The target is a flagellar FlbD family protein from Enterobacteriaceae, possibly a single domain of it. The site spans a beta strand with neighbouring helices and loops, and the binder is a nanobody.

Target sequence: MLIKITALITTRGATNTFTRQGNPVYINSEHIIMFQTENKDSVVYLVDGTRIIVQENPMDIAATIGFQVV

Starting nanobody: QVQLQESGGGLVQAGGSLRLSCAASGTISSNYAAGWYRQAPGKERELVASITSGGNTYYADSVKGRFTISRDNAKNTVYLQMNSLKPEDTAVYYCAVRIIIESGAFFLKRYWGQGTQVTVSS

Backbone model:
Amino acid sequence: MLIKITALITTRGATNTFTRQGNPVYINSEHIIMFQTENKDSVVYLVDGTRIIVQENPMDIAATIGFQVV
Amino acid sequence: QVQLQESGGGLVQAGGSLRLSCAASGTISSNYAAGWYRQAPGKERELVASITSGGNTYYADSVKGRFTISRDNAKNTVYLQMNSLKPEDTAVYYCAVRIIIESGAFFLKRYWGQGTQVTVSS
């Protein structure tokens, strides 16, 4: 299922893509393996090794992919 | 660990209906996302329908208006009501659930059922 997240930094392998204002990125939520807070940033990891620093906090990420937030 | 058991598959004539069930057992709360996937011979497995832990639903375009996903949280069971079945709906149907495991981070774990055959004759 495609979901919209706001990417600040996208890393795939040795390549980084930076945006200062956050860009909408559409990802397949089926490809997310984990997410967490890292140094005040929220980070999403995909199965293909893509790492995305996102504007949404971990609770917003959980809700966006279809889980209830307590 | 989570175990999934599908039931309700079988042979049905075109235009008919079937209701698939997916019972989840083991270490599971009601806070899971669930989906039905199907795989026809020679094709890749595709998402047919999904339902969030809060009950929001998603459907593939090919099944919109004919299929309905639902859940019964008290029984940890997910259903797929399939109406107006077509021969092209013939496939093995798989249930899957996803849970979040919190261990310093938020990990997504997916569990699959064994599949149930649905065959739609013309």

Structures and outcomes here all come from computational prediction, not measurement, and real binding may differ. Numbering is sequential along each chain, with no antibody scheme applied.

At the start, the binder's CDR3 pairs with the target's I33–Q36 strand and reaches its helical residues S29, E30, P58, M59, A62 and I65. CDR1 and CDR2 meet the target's G66–Q68 loop. Every swap is in the binder, and each variant is made from the best design so far, the current lead.

The takeaway for F106K is that predicted binding deteriorates sharply. In CDR3, F106 makes a backbone hydrogen bond with the target's F35 and lays its ring against F35, P58 and M59. With lysine, no reliable complex emerges, probably because a flexible, charged side chain suits this nonpolar patch poorly.

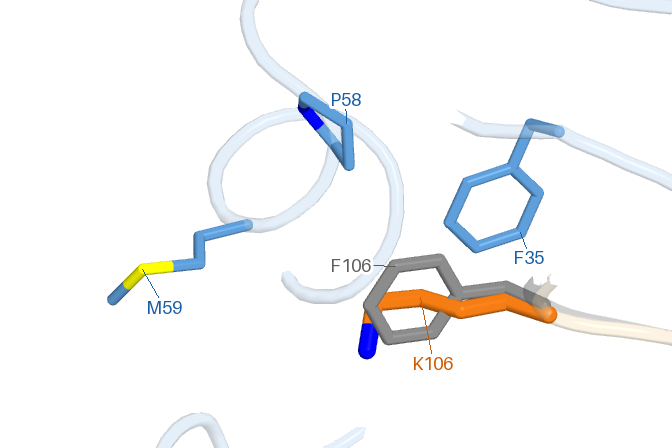
F106K beside the target's F35, P58 and M59, with the old side chain gray, the new one orange and target residues blue. Throughout, dashed lines are the polar contacts of just the one model drawn; the description keeps to bonds found in a majority of the models.

Set against the current lead, the G54N and F107Y variant is predicted to bind tighter. In CDR2, position 54 trades a glancing contact with the target's Q68 for one with G66. In CDR3, tyrosine rests on the target's M34 as phenylalanine did, adding a hydroxyl to the ring. These similar contacts do not explain the gain or assign it to either swap. Both carry forward.

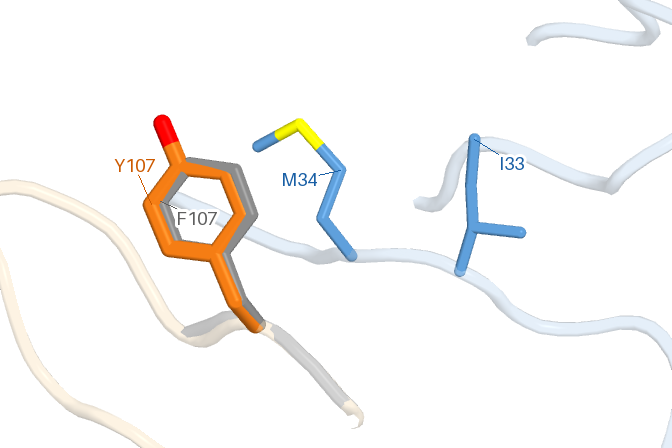
F107Y beside the target's I33 and M34.

Under G104P, predicted affinity moves downward. This CDR3 glycine only brushes the target's Q36, and proline keeps no consistent contact. Proline restricts the backbone, so it may disturb the turn that leads into the paired strand.

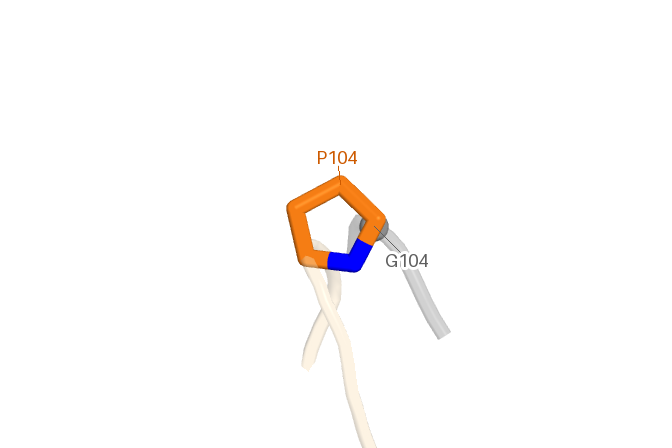
G104P, with no target residue near enough to draw.

F106Y with R110I is a predicted regression from the current lead. Tyrosine preserves the backbone bond to the target's F35 and the contacts with F35 and P58. Farther along CDR3, R110 forms a salt bridge with the target's E30 and a hydrogen bond to its backbone, whereas isoleucine merely grazes it. The binder's R98 also loses its bond to the target's I32. Lost polar contacts are the likelier cause, despite new ones from the binder's L47 to M1 and I100 to F35.

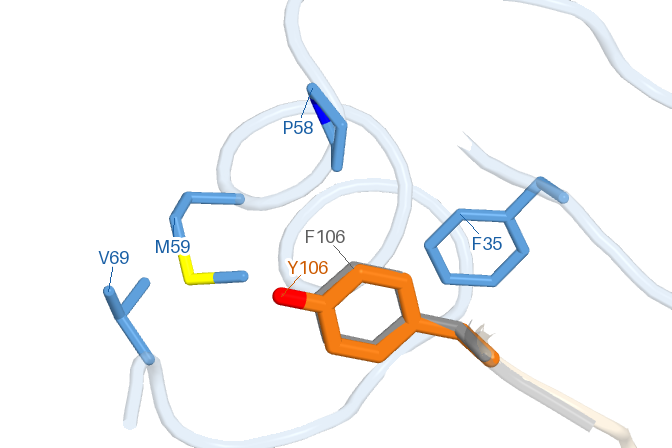
F106Y beside the target's F35, P58, M59 and V69.

In the I100R and F106Y variant, the modelled interaction is greatly weakened, and no dependable pose is found. I100 in CDR3 normally sits against the target's A62 and F67. Since the previous variant still docks with Y106, suspicion falls on arginine, which brings bulk and charge to a hydrophobic spot.

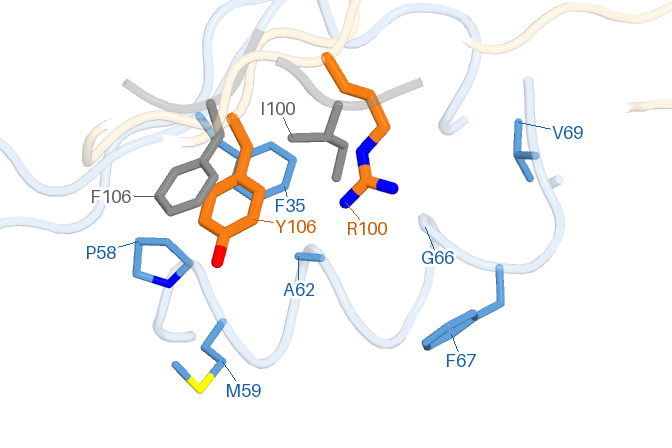
I100R and F106Y near the target's F35, P58, M59, A62 and F67.

After T52N and F106Y, the binder is expected to hold the target about as tightly as the current lead does. Asparagine in CDR2 lies against the target's G66 just as threonine does, and tyrosine retains the contacts with F35 and P58. Both swaps are chemically conservative, and neither is adopted here.

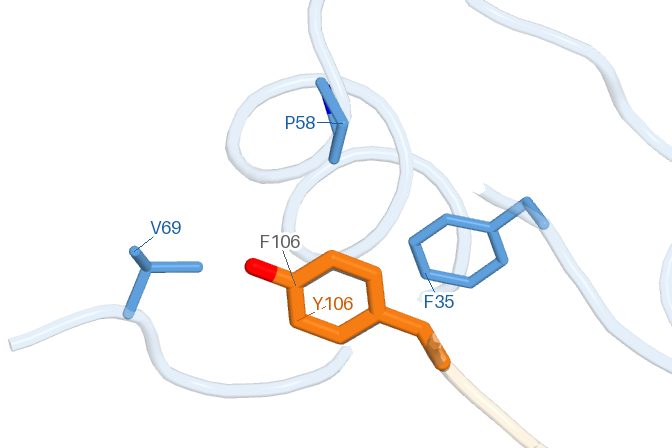
F106Y beside the target's F35, P58 and V69.

For S53A with F106Y, predicted binding improves. Alanine in CDR2 gives up serine's side-chain hydrogen bond to the target's G66, keeps the backbone bond to it and settles against Q68. Y106 now reaches the target's M59 as well as F35 and P58, while the binder's N31 gains contact with F67. The serine hydroxyl appears dispensable, and closer nonpolar contact may help, though neither swap is tested alone. Both enter the current lead.

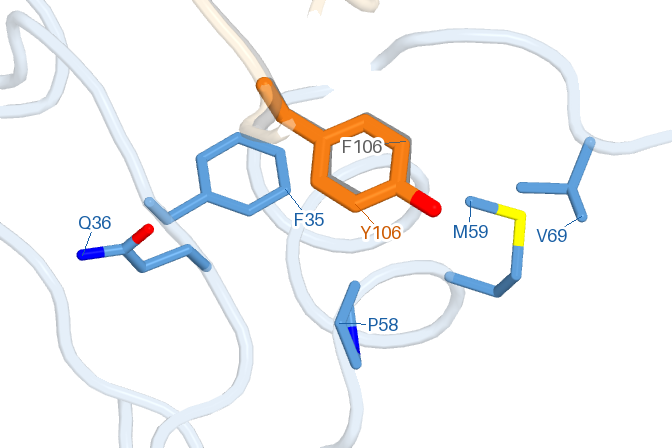
F106Y beside the target's F35, Q36, P58, M59 and V69.

The T52V and Y106S variant is predicted to bind more weakly than the current lead. Valine, similar in shape to threonine, stays against the target's G66. Serine keeps the backbone bond and contact with F35 but cannot reach P58 or M59. The binder's I100 also leaves the target's A62, while A105 picks up M34. The missing ring is the more plausible cause, suggesting that strand pairing does only part of the work at 106.

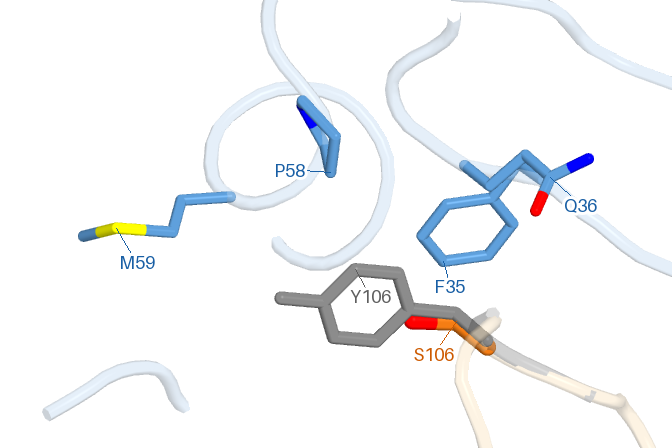
Y106S beside the target's F35, Q36, P58 and M59.

Under L108F, predicted affinity falls steeply. L108 in CDR3 bonds to the backbone of the target's I33 and nestles among I32, I65 and F67. Phenylalanine keeps all this and adds F35, but the surroundings shift: the binder's N31 loses F67, I100 loses A62 and Y106 loses M59, although other contacts form. The ring seems too bulky for this hollow, unsettling its neighbours even as it touches more of the target.

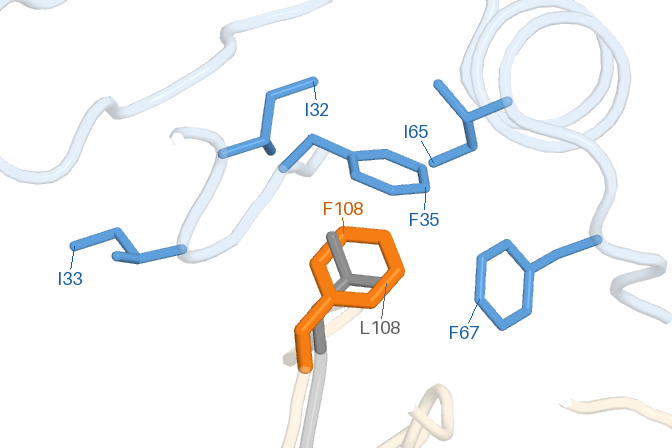
L108F among the target's I32, I33, F35, I65 and F67.

N31S with R98K marks a large predicted step back, leaving no trustworthy pose. N31 in CDR1 lies against the target's F67 and Q68 and bonds to the Q68 backbone. R98 in CDR3 bonds to the backbone of the target's S29 and I32. Serine is shorter than asparagine, and lysine keeps arginine's charge without its broad array of hydrogen-bond donors. Either change could be responsible.

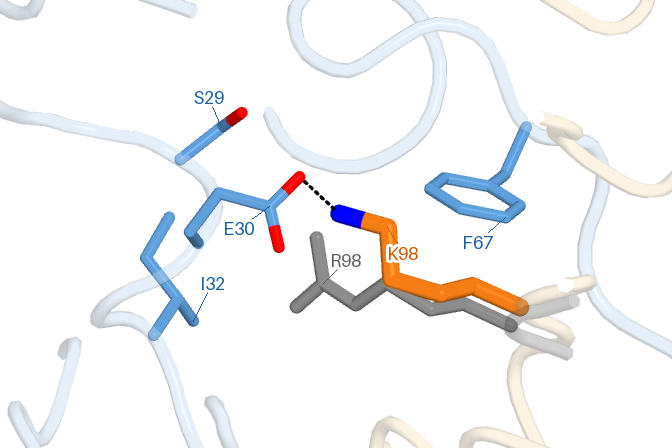
R98K beside the target's S29, E30, I32 and F67.

In the A33L variant, the predicted interaction is strengthened. Alanine in CDR1 touches only the target's F67, while leucine extends across G66 too. The binder's A53 gains contact with F67 and its framework Y37 presses against E30, though I100 loses A62. Leucine probably fills spare room beside the target's loop with nonpolar surface. This swap joins the current lead.

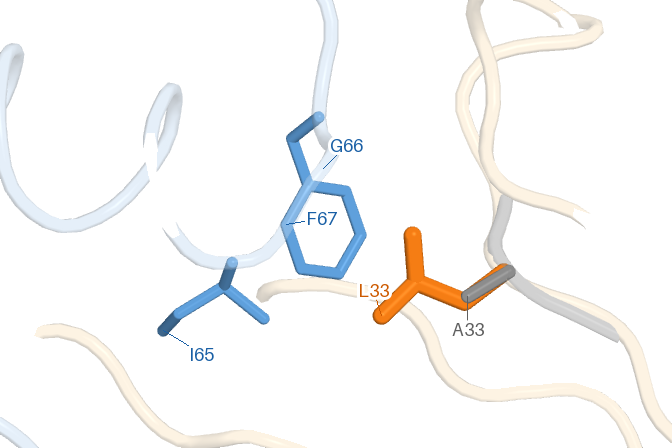
A33L beside the target's I65, G66 and F67.

After L33Y and Y107R, the binder is expected to grip more loosely than the current lead. Tyrosine at 33 keeps the target's F67 but loses G66, perhaps because a rigid ring fits the space less well than leucine. Arginine at 107 still lies along the target's M34, but replaces an aromatic face with a flexible, charged chain. Their separate effects are unresolved.

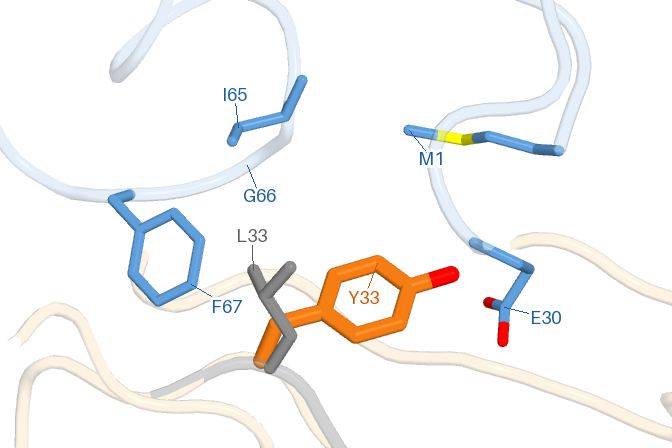
L33Y near the target's M1, E30, I65, G66 and F67.

With Y32E and N54L, predicted binding deteriorates. Position 32 in CDR1 only skims the target's F67 with either side chain. Leucine at 54 turns light contact along the target's loop into firmer contact with Q68, but the binder's neighbouring A53 loses its backbone bond to G66 and its contacts with F67 and Q68. This dislodging of CDR2 may outweigh I100 regaining the target's A62, though the new charge at 32 could also contribute.

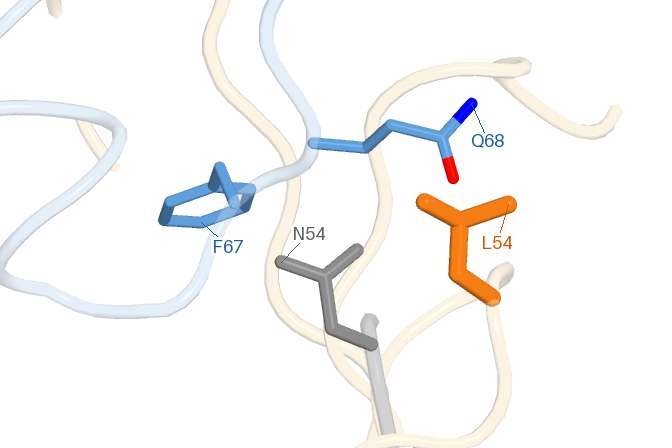
N54L beside the target's F67 and Q68.

Compared with the current lead, the L33V and Y106L variant binds more weakly in the prediction. Valine still meets the target's G66 and F67. Leucine at 106 holds on to F35, backbone bond included, but loses P58 and M59, as serine did. Hydrophobicity alone seems insufficient here without a ring's reach, although the smaller residue at 33 may share the cost.

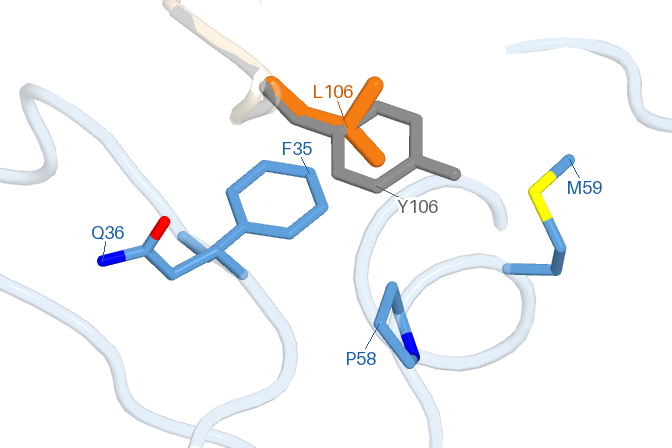
Y106L beside the target's F35, Q36, P58 and M59.

Under S30A, predicted affinity stays about level. This CDR1 serine sits at the fringe of the target's Q68, and alanine makes no lasting contact, so the hydroxyl apparently contributes little. The current lead keeps its serine.

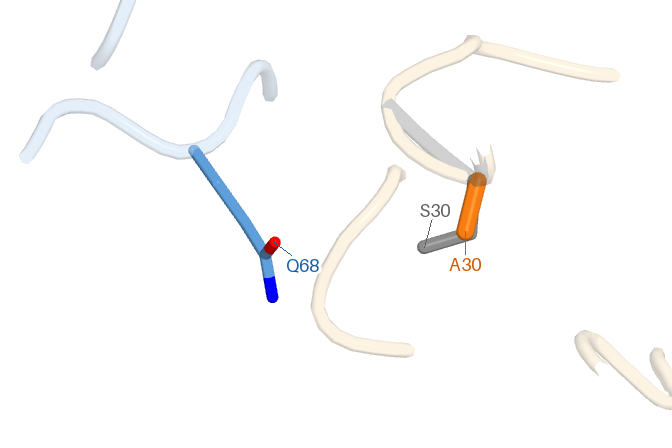
S30A near the target's Q68.

I99S with Y106L is a major predicted regression. Leucine again loses the target's P58 and M59, while position 99 in CDR3 has only marginal contact with F67 before and after. The drop exceeds that of the earlier Y106L variant, and target contacts do not explain why. I99 may help support the binder's own loop.

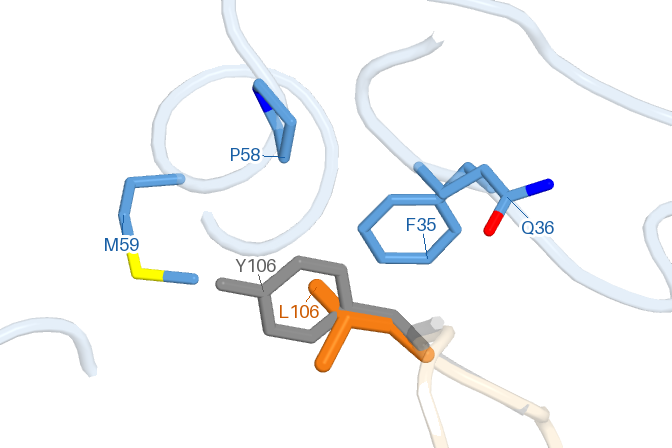
Y106L beside the target's F35, Q36, P58 and M59.

In the T52N variant, the predicted interaction is essentially preserved. Both side chains rest against the target's G66, consistent with the earlier variant containing this swap. The position seems to accept either small polar residue, and threonine stays.

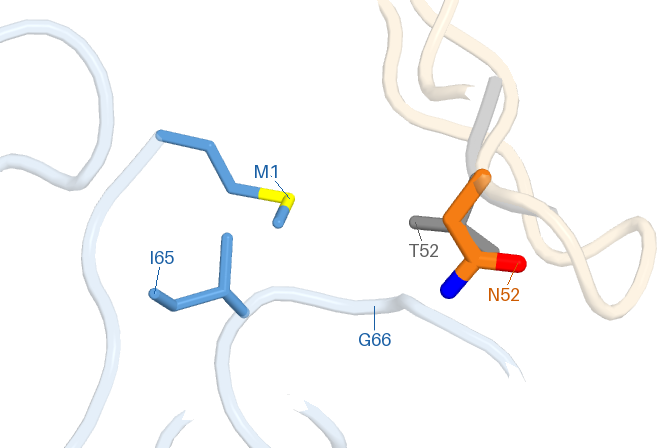
T52N near the target's M1, I65 and G66.

After Y107F and L108G, the modelled hold is far looser than the current lead's, with no credible pose. Phenylalanine at 107 already contacts the target's M34 in the starting design, which makes glycine the stronger suspect. It removes the side chain that now sits among the target's F35, I65 and F67, and may loosen the backbone that pairs with I33.

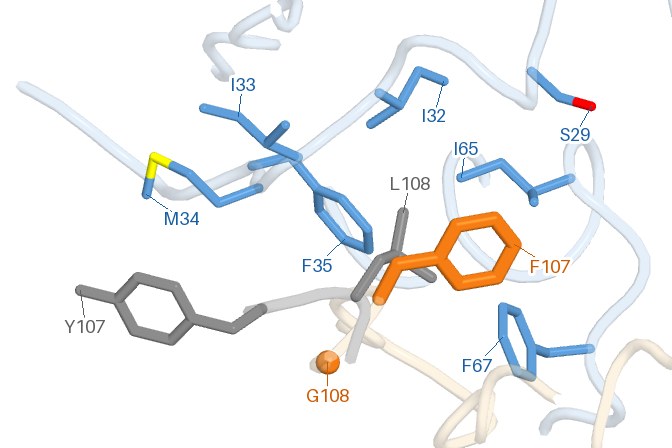
Y107F and L108G laid onto the earlier design's pose, near the target's I33, M34, F35, I65 and F67.

For R98I, predicted binding deteriorates. Arginine bonds to the backbone of the target's S29 and I32 and leans against E30. Isoleucine cannot make those side-chain bonds and only brushes F67. The binder's R110 also loses its salt bridge to E30, suggesting that the two arginines work as one polar network. The swap is not kept.

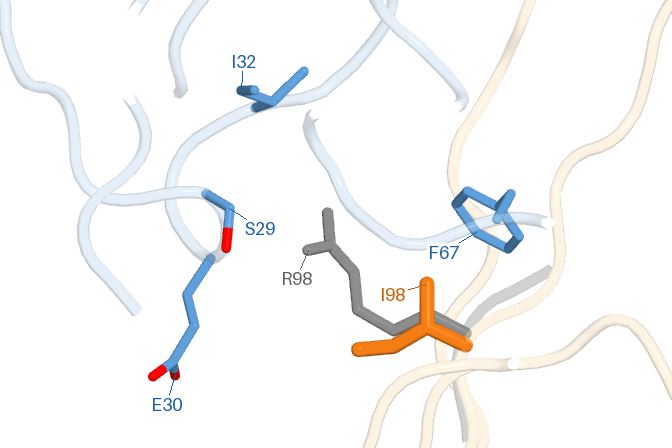
R98I beside the target's S29, E30, I32 and F67.

The best design overall is the lead established by A33L, which also carries S53A, G54N, F106Y and F107Y. Its interface is confidently modelled, and it is predicted to bind far better than the starting nanobody.

Final nanobody: QVQLQESGGGLVQAGGSLRLSCAASGTISSNYLAGWYRQAPGKERELVASITANGNTYYADSVKGRFTISRDNAKNTVYLQMNSLKPEDTAVYYCAVRIIIESGAYYLKRYWGQGTQVTVSS

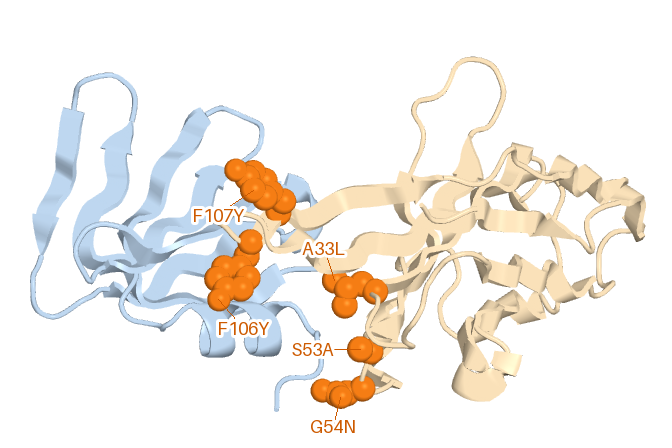
The whole final complex, with the target pale blue, the binder pale orange and side chains that differ from the start as orange spheres.

Against this target, the predictions favor a CDR3 that pairs through the backbone of 106 and 108 with the target's F35 and I33. Position 106 does best with an aromatic ring spanning the target's F35, P58 and M59, and variants with lysine, serine or leucine there all fall behind. Position 108 favors leucine among F35, I65 and F67, with both phenylalanine and glycine best avoided. The preferred design also keeps isoleucine at 100 against the target's F67 and an aromatic residue at 107 over M34.

Around the target's S29, E30 and I32, the predictions favor arginine at binder positions 98 and 110, alongside the framework Y37 that bonds to E30. Along the target's G66–Q68 loop, they favor a medium aliphatic side chain at 33 and a small residue at 53 with its backbone bond to G66 intact. N31 and I99 are worth retaining, though the evidence comes from paired swaps, while 30 and 52 tolerate conservative changes. The predictions weigh against charge on the hydrophobic patches, proline at 104, and added bulk that gains a local contact by displacing its neighbours.